Side-chain swaps in a minibinder against a Bacteroidota four-helix bundle protein

The starting design is a helical minibinder of 90 residues, set against a four-helix bundle protein from Bacteroidota. All structures and binding effects here are computed, not measured.

Target: MEKIEFIKQFKNRTKKLSVDIILMYNTLKKTEATKVIGYQIIKSATSTAANYRASCISRSKKEFYSKISITVEEADETVFWLEILRDSELASRKIIDPLLKEAEEIVKVVSKARKNTSFD

Starting design: GLEDLTEEELWDRFFRLNERLRDLAAAEIAAGGSEETMEEALTLGYAFLLYPPDEIAEYIEQFKSEYPKLAETAEQMRQAMKEINKKRAQ

On the binder's first helix, Trp11 and Phe15 lie around target Lys61. Its second helix runs from target Lys8 across a largely hydrophobic patch that includes Ile7, Tyr52, Phe64 and Ala113. The third helix meets the target's N-terminus, and the fourth reaches target Ser118. Swapped residues always belong to the binder.

Problem 1. Asparagine goes in place of Arg22, which rests on target Ile57, and methionine in place of Leu50, which touches target Ile7, Val109, Lys112 and Ala113. Would this improve predicted binding over the start?

Solution. No, it is a setback. Asn22 only grazes target Cys56, while Met50 gains target Tyr52 but loses Ile7 and Lys112, including a backbone hydrogen bond. Either swap could be responsible.

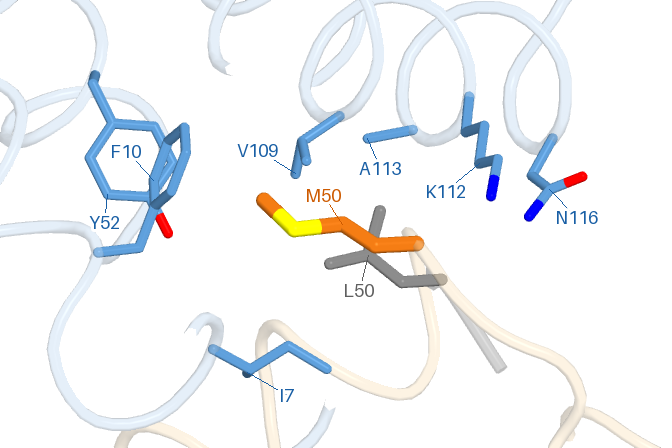
Methionine (orange) in place of Leu50 (gray), with target residues including Ile7, Tyr52 and Lys112 in blue. Here and below, any dashes link polar atoms that lie close in one sampled model; a bond that most other predictions lack is treated as absent in the text.

Problem 2. Binder Trp11 lies against target Lys61 and Thr117. Is tyrosine in its place likely to hurt the interaction?

Solution. Yes, it is predicted to hurt. Tyr11 keeps target Lys61 and hydrogen-bonds to the Asn116 backbone, but leaves Thr117. The broader indole probably covers this surface better.

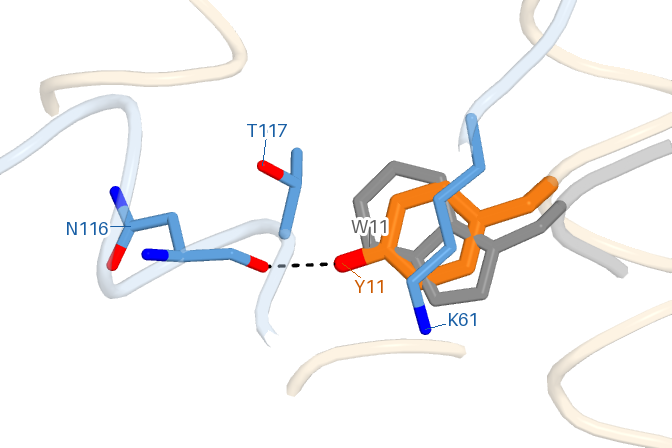
Tyrosine in place of Trp11, with target Lys61, Asn116 and Thr117.

Problem 3. Isoleucine goes in place of Tyr46, which touches target Tyr52, Cys56 and Phe64, and asparagine in place of Tyr51, a loop residue on target Lys3 and Ile7. Should binding rise or fall?

Solution. It is expected to fall. Ile46 misses target Tyr52 and Asn51 misses target Ile7, so the shorter side chains may bury less hydrophobic surface.

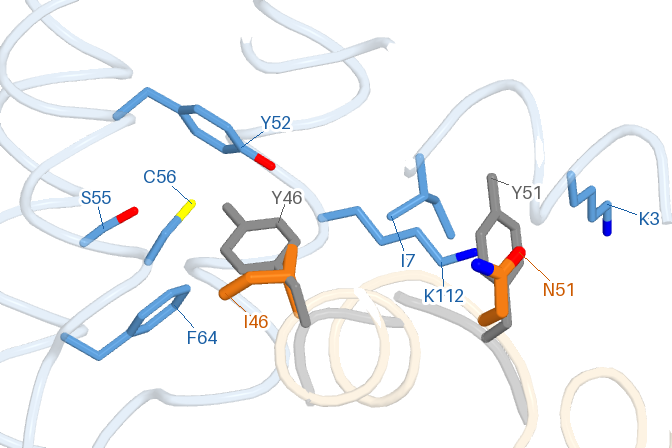
Isoleucine in place of Tyr46 and asparagine in place of Tyr51, with target Lys3, Ile7, Tyr52 and Phe64.

Problem 4. Valine goes in place of Phe15, which covers target Arg59, Ser60, Lys61 and Phe64, and aspartate in place of Glu19, which brushes target Arg59. Would this improve on the start?

Solution. No, the prediction is a large setback. The binder cannot be placed reliably, so its new contacts are unknown. Losing the ring against the target's loop is a plausible cause, though the swaps are not separated.

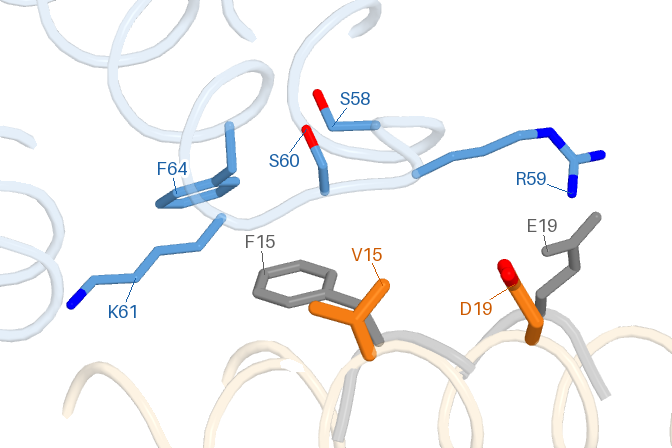
Valine in place of Phe15 and aspartate in place of Glu19, with target Arg59, Lys61 and Phe64.

Problem 5. This trial puts lysine in place of Trp11, beside target Lys61 and Thr117, and tyrosine in place of Arg22, beside target Ile57. Is the interaction likely to suffer?

Solution. Yes, it is predicted to suffer badly, and no trustworthy arrangement emerges. Lys11 might be repelled by target Lys61, but Tyr22 could also contribute.

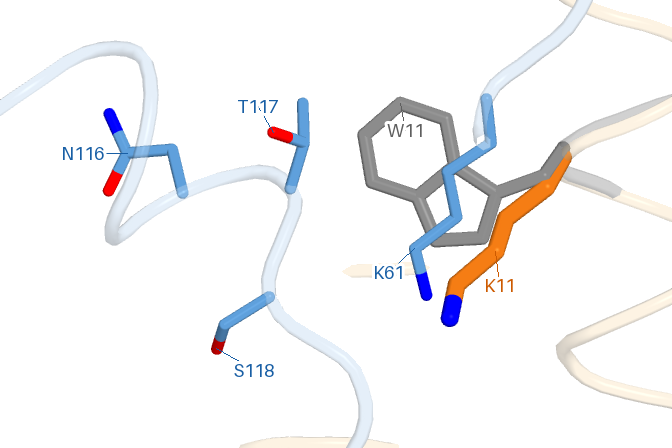
Lysine in place of Trp11, laid onto the earlier design's pose, with target Lys61 and Thr117.

Problem 6. On the binder's third helix, Tyr59 leans on target Met1 and Ile4. Would valine in its place raise or lower predicted binding?

Solution. Raise it, and this becomes the best design so far. Val59 keeps only target Ile4, while binder Tyr46 gains target Ile7. A compact residue here may let the neighbouring helix settle better.

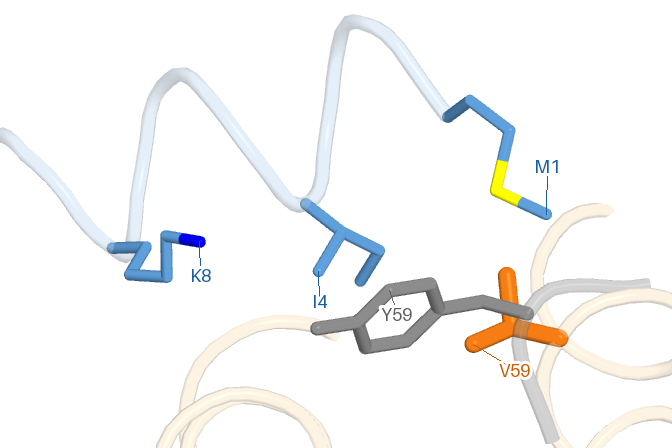
Valine in place of Tyr59, with target Met1, Ile4 and Lys8.

Problem 7. Tryptophan goes in place of Phe15, on target Arg59 through Lys61 and Phe64, and aspartate in place of Glu40, which forms a salt bridge with target Lys8. Would this improve on the best design so far?

Solution. Yes, it is a predicted improvement, and both swaps are kept. Trp15 adds target Ser58, and Asp40 retains the bridge while touching target Met1 and Ile4. Binder Arg22 also bonds to the target's Ser58 backbone, and binder Arg88 pairs with target Asp120. A closer fit at either site could explain the gain.

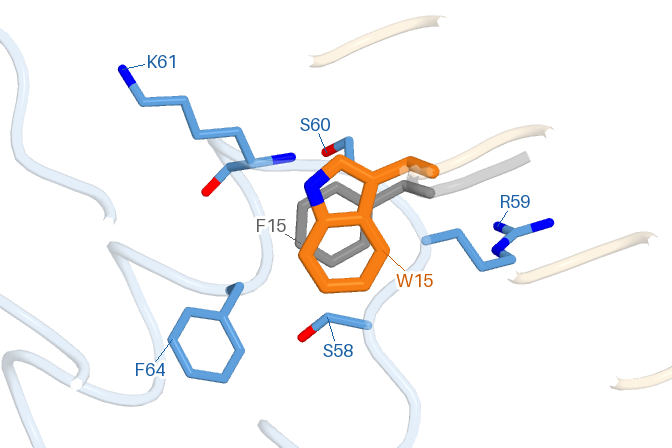
Tryptophan in place of Phe15, with target Ser58 through Lys61 and Phe64.

Problem 8. Binder Val59 touches target Ile4. Is restoring tyrosine in its place likely to hurt?

Solution. Yes, modelled binding weakens, so valine stays. Tyrosine reaches target Met1, Lys3 and Ile4 and hydrogen-bonds to the Lys3 backbone. Its bulk apparently costs more than those contacts repay.

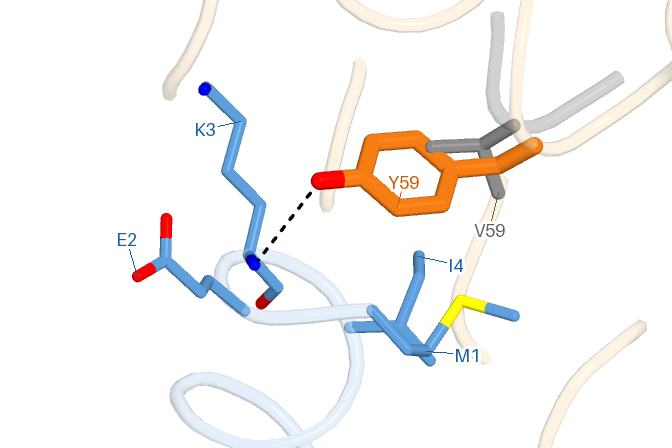
Tyrosine in place of Val59, with target Met1, Lys3 and Ile4.

Problem 9. On the binder's second helix, Leu49 touches target Phe64 and makes a backbone hydrogen bond to Asn116. Would isoleucine in its place raise or lower binding?

Solution. It is expected to raise it, and the swap is carried forward. Ile49 preserves those contacts and adds target Ala113 and Thr117. Branching nearer the backbone seems to suit this patch.

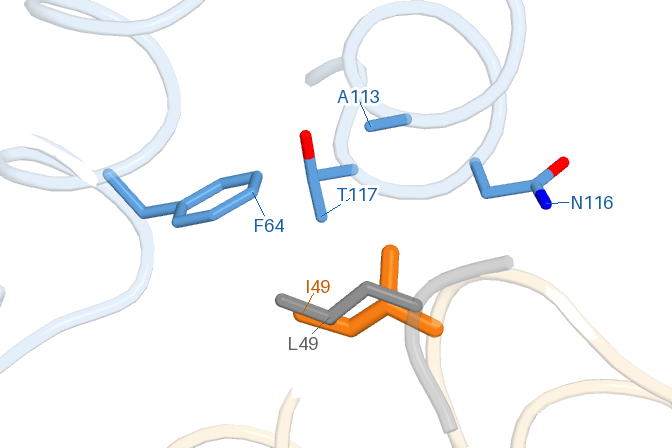
Isoleucine in place of Leu49, with target Phe64, Ala113, Asn116 and Thr117.

Problem 10. Methionine goes in place of Tyr46, now against target Ile7, Tyr52, Cys56 and Phe64, and tyrosine in place of Ala47, which skims target Ile4 and Ile7. Would this make a better design?

Solution. Yes, predicted binding improves, and both swaps stay. Met46 gives up only target Cys56, Tyr47 lies on target Lys3 and Ile7, and binder Ile56 gains target Ile4. Methionine's flexibility or the added ring could be helping.

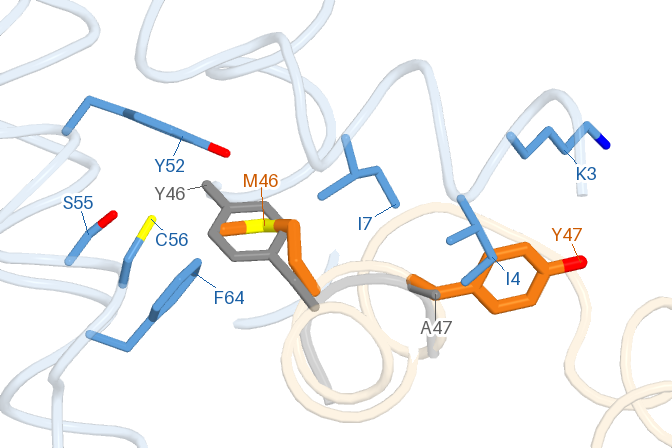
Methionine in place of Tyr46 and tyrosine in place of Ala47, with target Lys3, Ile7, Tyr52 and Phe64.

Problem 11. Serine goes in place of Glu36, which grazes target Lys8, and isoleucine in place of Glu39, which rests against it. Is this likely to harm the interaction?

Solution. Yes, the predicted harm is large. Ser36 makes no lasting contact, Ile39 hardly reaches target Lys8, and binder Thr43 loses target Ile7. Removing both acids probably weakens attraction to this lysine-rich target helix.

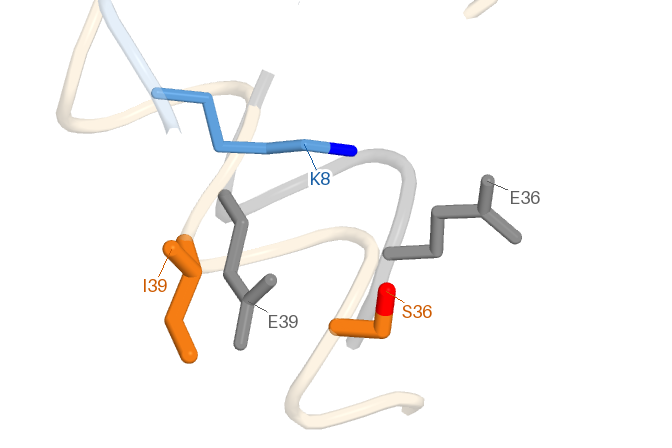
Isoleucine in place of Glu39 and serine in place of Glu36, with target Lys8.

Problem 12. Phenylalanine goes in place of Asp40, which touches target Ile4 and pairs with Lys8, and methionine in place of Ile56, also on target Ile4. Should binding rise or fall?

Solution. It is predicted to fall. Both new residues touch target Ile4, but the salt bridge disappears, and binder Leu50 loses target Val109. The missing charge is a likely factor, though Met56 may share the blame.

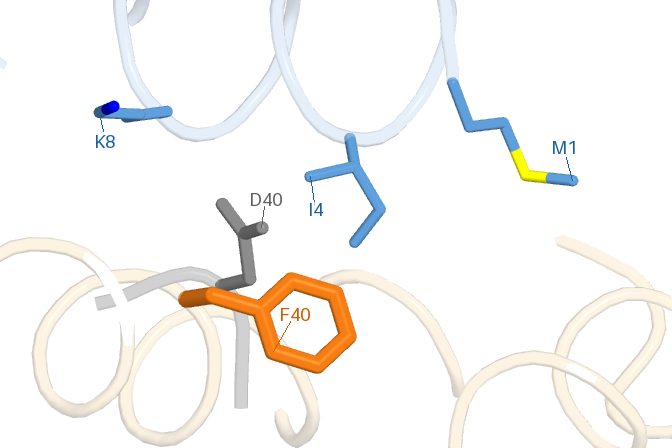
Phenylalanine in place of Asp40, with target Met1, Ile4 and Lys8.

Problem 13. Threonine goes in place of Leu44, which brushes target Ile4, and isoleucine in place of Val59, now on target Met1. Would this beat the best design so far?

Solution. No, it is a large computed setback. Thr44 has no stable target contact, and Ile59 meets target Ile4 as binder Ile56 loses it. Crowding or threonine's poor helix-forming tendency may matter, but the contacts do not explain so steep a drop.

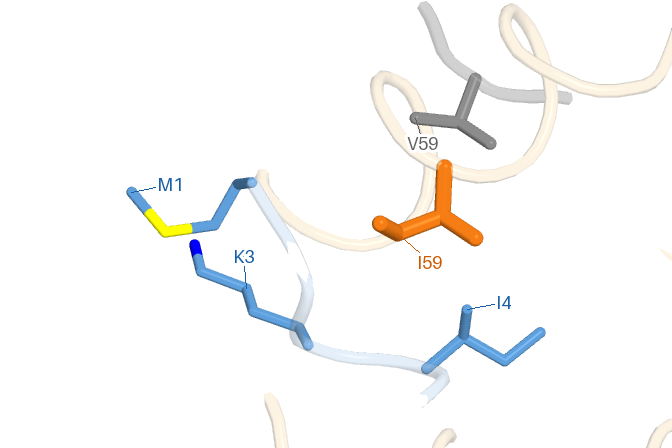
Isoleucine in place of Val59, with target Met1, Lys3 and Ile4.

Problem 14. Tryptophan goes in place of Leu50, among target Ile7, Val109, Lys112 and Ala113, and aspartate in place of Tyr51, on target Lys3 and Ile7. Is that likely to hurt?

Solution. Yes, predicted binding is far worse, with no dependable placement of the binder. Tryptophan may overfill leucine's space, or aspartate may put an unwelcome charge beside target Ile7.

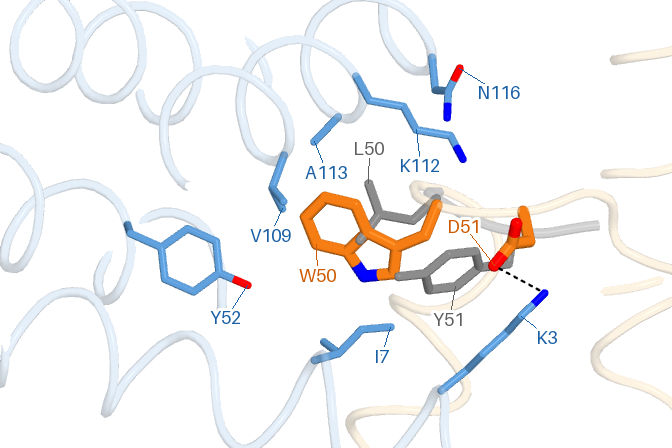
Tryptophan in place of Leu50 and aspartate in place of Tyr51, with target Lys3, Ile7, Val109 and Ala113.

Problem 15. Glu75, on the binder's fourth helix, has no persistent contact with the target. Would lysine in its place raise or lower binding?

Solution. Neither: predicted binding is about the same, and the swap is not kept. Lys75 also stays clear of the target, presumably too distant for the charge reversal to matter.

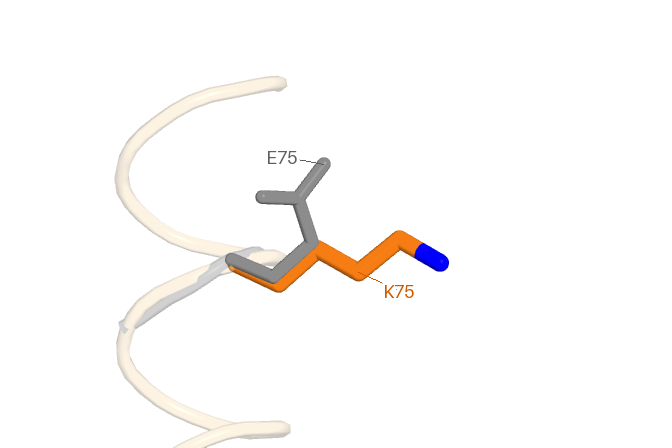
Lysine in place of Glu75, with no target residue near enough to draw.

Problem 16. Glutamine goes in place of Trp11, on target Lys61 and Thr117, and tryptophan in place of Thr43, on target Ile7 and Lys8. Would this improve the design?

Solution. No, it is a severe predicted setback, and the complex is too uncertain to show contacts. The lost ring at binder position 11, the added bulk at 43, or both could be the cause.

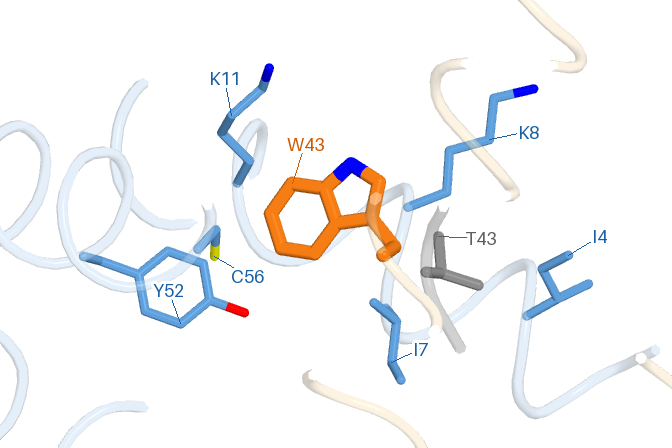
Tryptophan in place of Thr43, with target Ile7, Lys8, Lys11 and Tyr52.

Problem 17. Phenylalanine goes in place of both Trp15, on target Ser58 through Lys61 and Phe64, and Tyr47, on target Lys3 and Ile7. Is the interaction likely to suffer?

Solution. No, it is expected to stay about level, and the best design so far stands. Phe15 touches the same target residues and Phe47 adds target Ile4, although binder Arg22 loses its hydrogen bonds to the target backbone. Phenylalanine appears adequate at both sites.

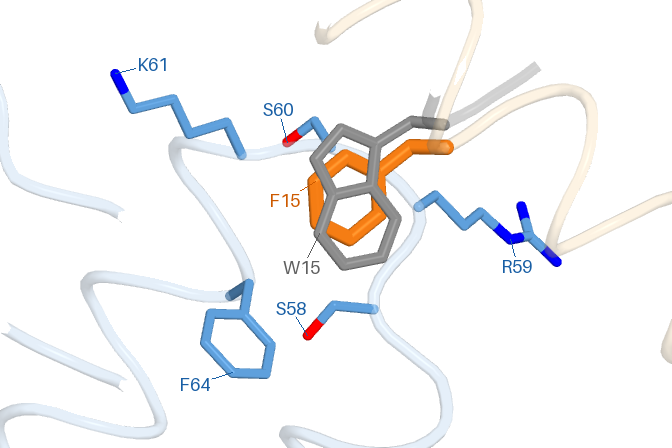
Phenylalanine in place of Trp15, with target Ser58 through Lys61 and Phe64.

Problem 18. Alanine goes in place of Tyr47, on target Lys3 and Ile7, and aspartate in place of Glu61, which has no regular target contact. Should binding rise or fall?

Solution. Neither: the prediction hardly moves, and the swaps are not adopted. Ala47 only skims target Ile4 and Ile7, and Asp61 remains uninvolved. The ring seems dispensable, which suggests that binder Met46 mattered more in trial 10.

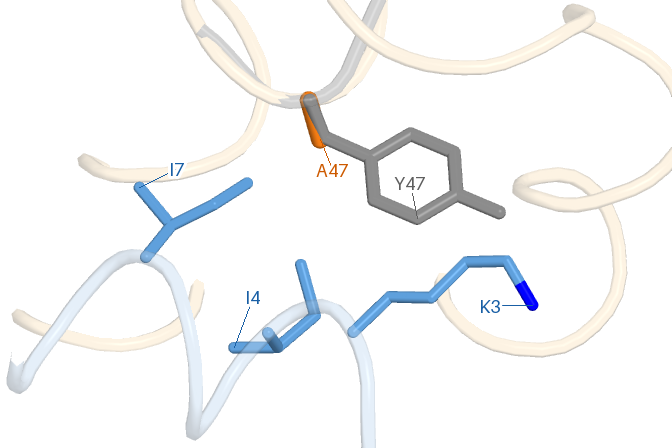
Alanine in place of Tyr47, with target Lys3, Ile4 and Ile7.

The best design overall comes from trial 10 and carries Trp15, Asp40, Met46, Tyr47, Ile49 and Val59. Its predicted binding is far better than the start's, and its interface is modelled with confidence.

Final design: GLEDLTEEELWDRFWRLNERLRDLAAAEIAAGGSEETMEDALTLGMYFILYPPDEIAEVIEQFKSEYPKLAETAEQMRQAMKEINKKRAQ

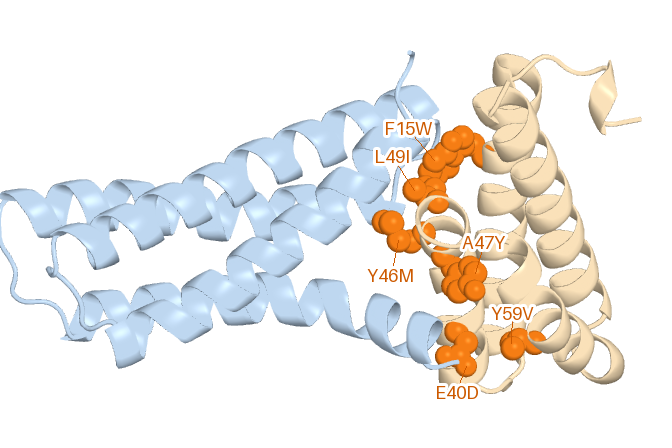
The whole final complex, with the target pale blue, the binder pale orange and side chains that differ from the start as orange spheres.

Against this target, the predictions favor aromatic rings on the binder's first helix: tryptophan at 11 across target Lys61 and Thr117, and tryptophan or phenylalanine at 15 against the target's loop, with Arg22 retained nearby. On the second helix, they favor Met46, Ile49 and Leu50 for the hydrophobic patch, flanked by Thr43 and the loop's Tyr51, and acids at 36, 39 and 40 near target Lys8. Beside the target's N-terminus, they favor a compact valine at binder position 59.

They disfavor removing those acids, losing the rings at binder positions 11, 15 or 51, and adding bulk at 43, 50 or 59. The preferences at 11, 49 and 59 rest on single swaps, while the others come from paired swaps and are less certain.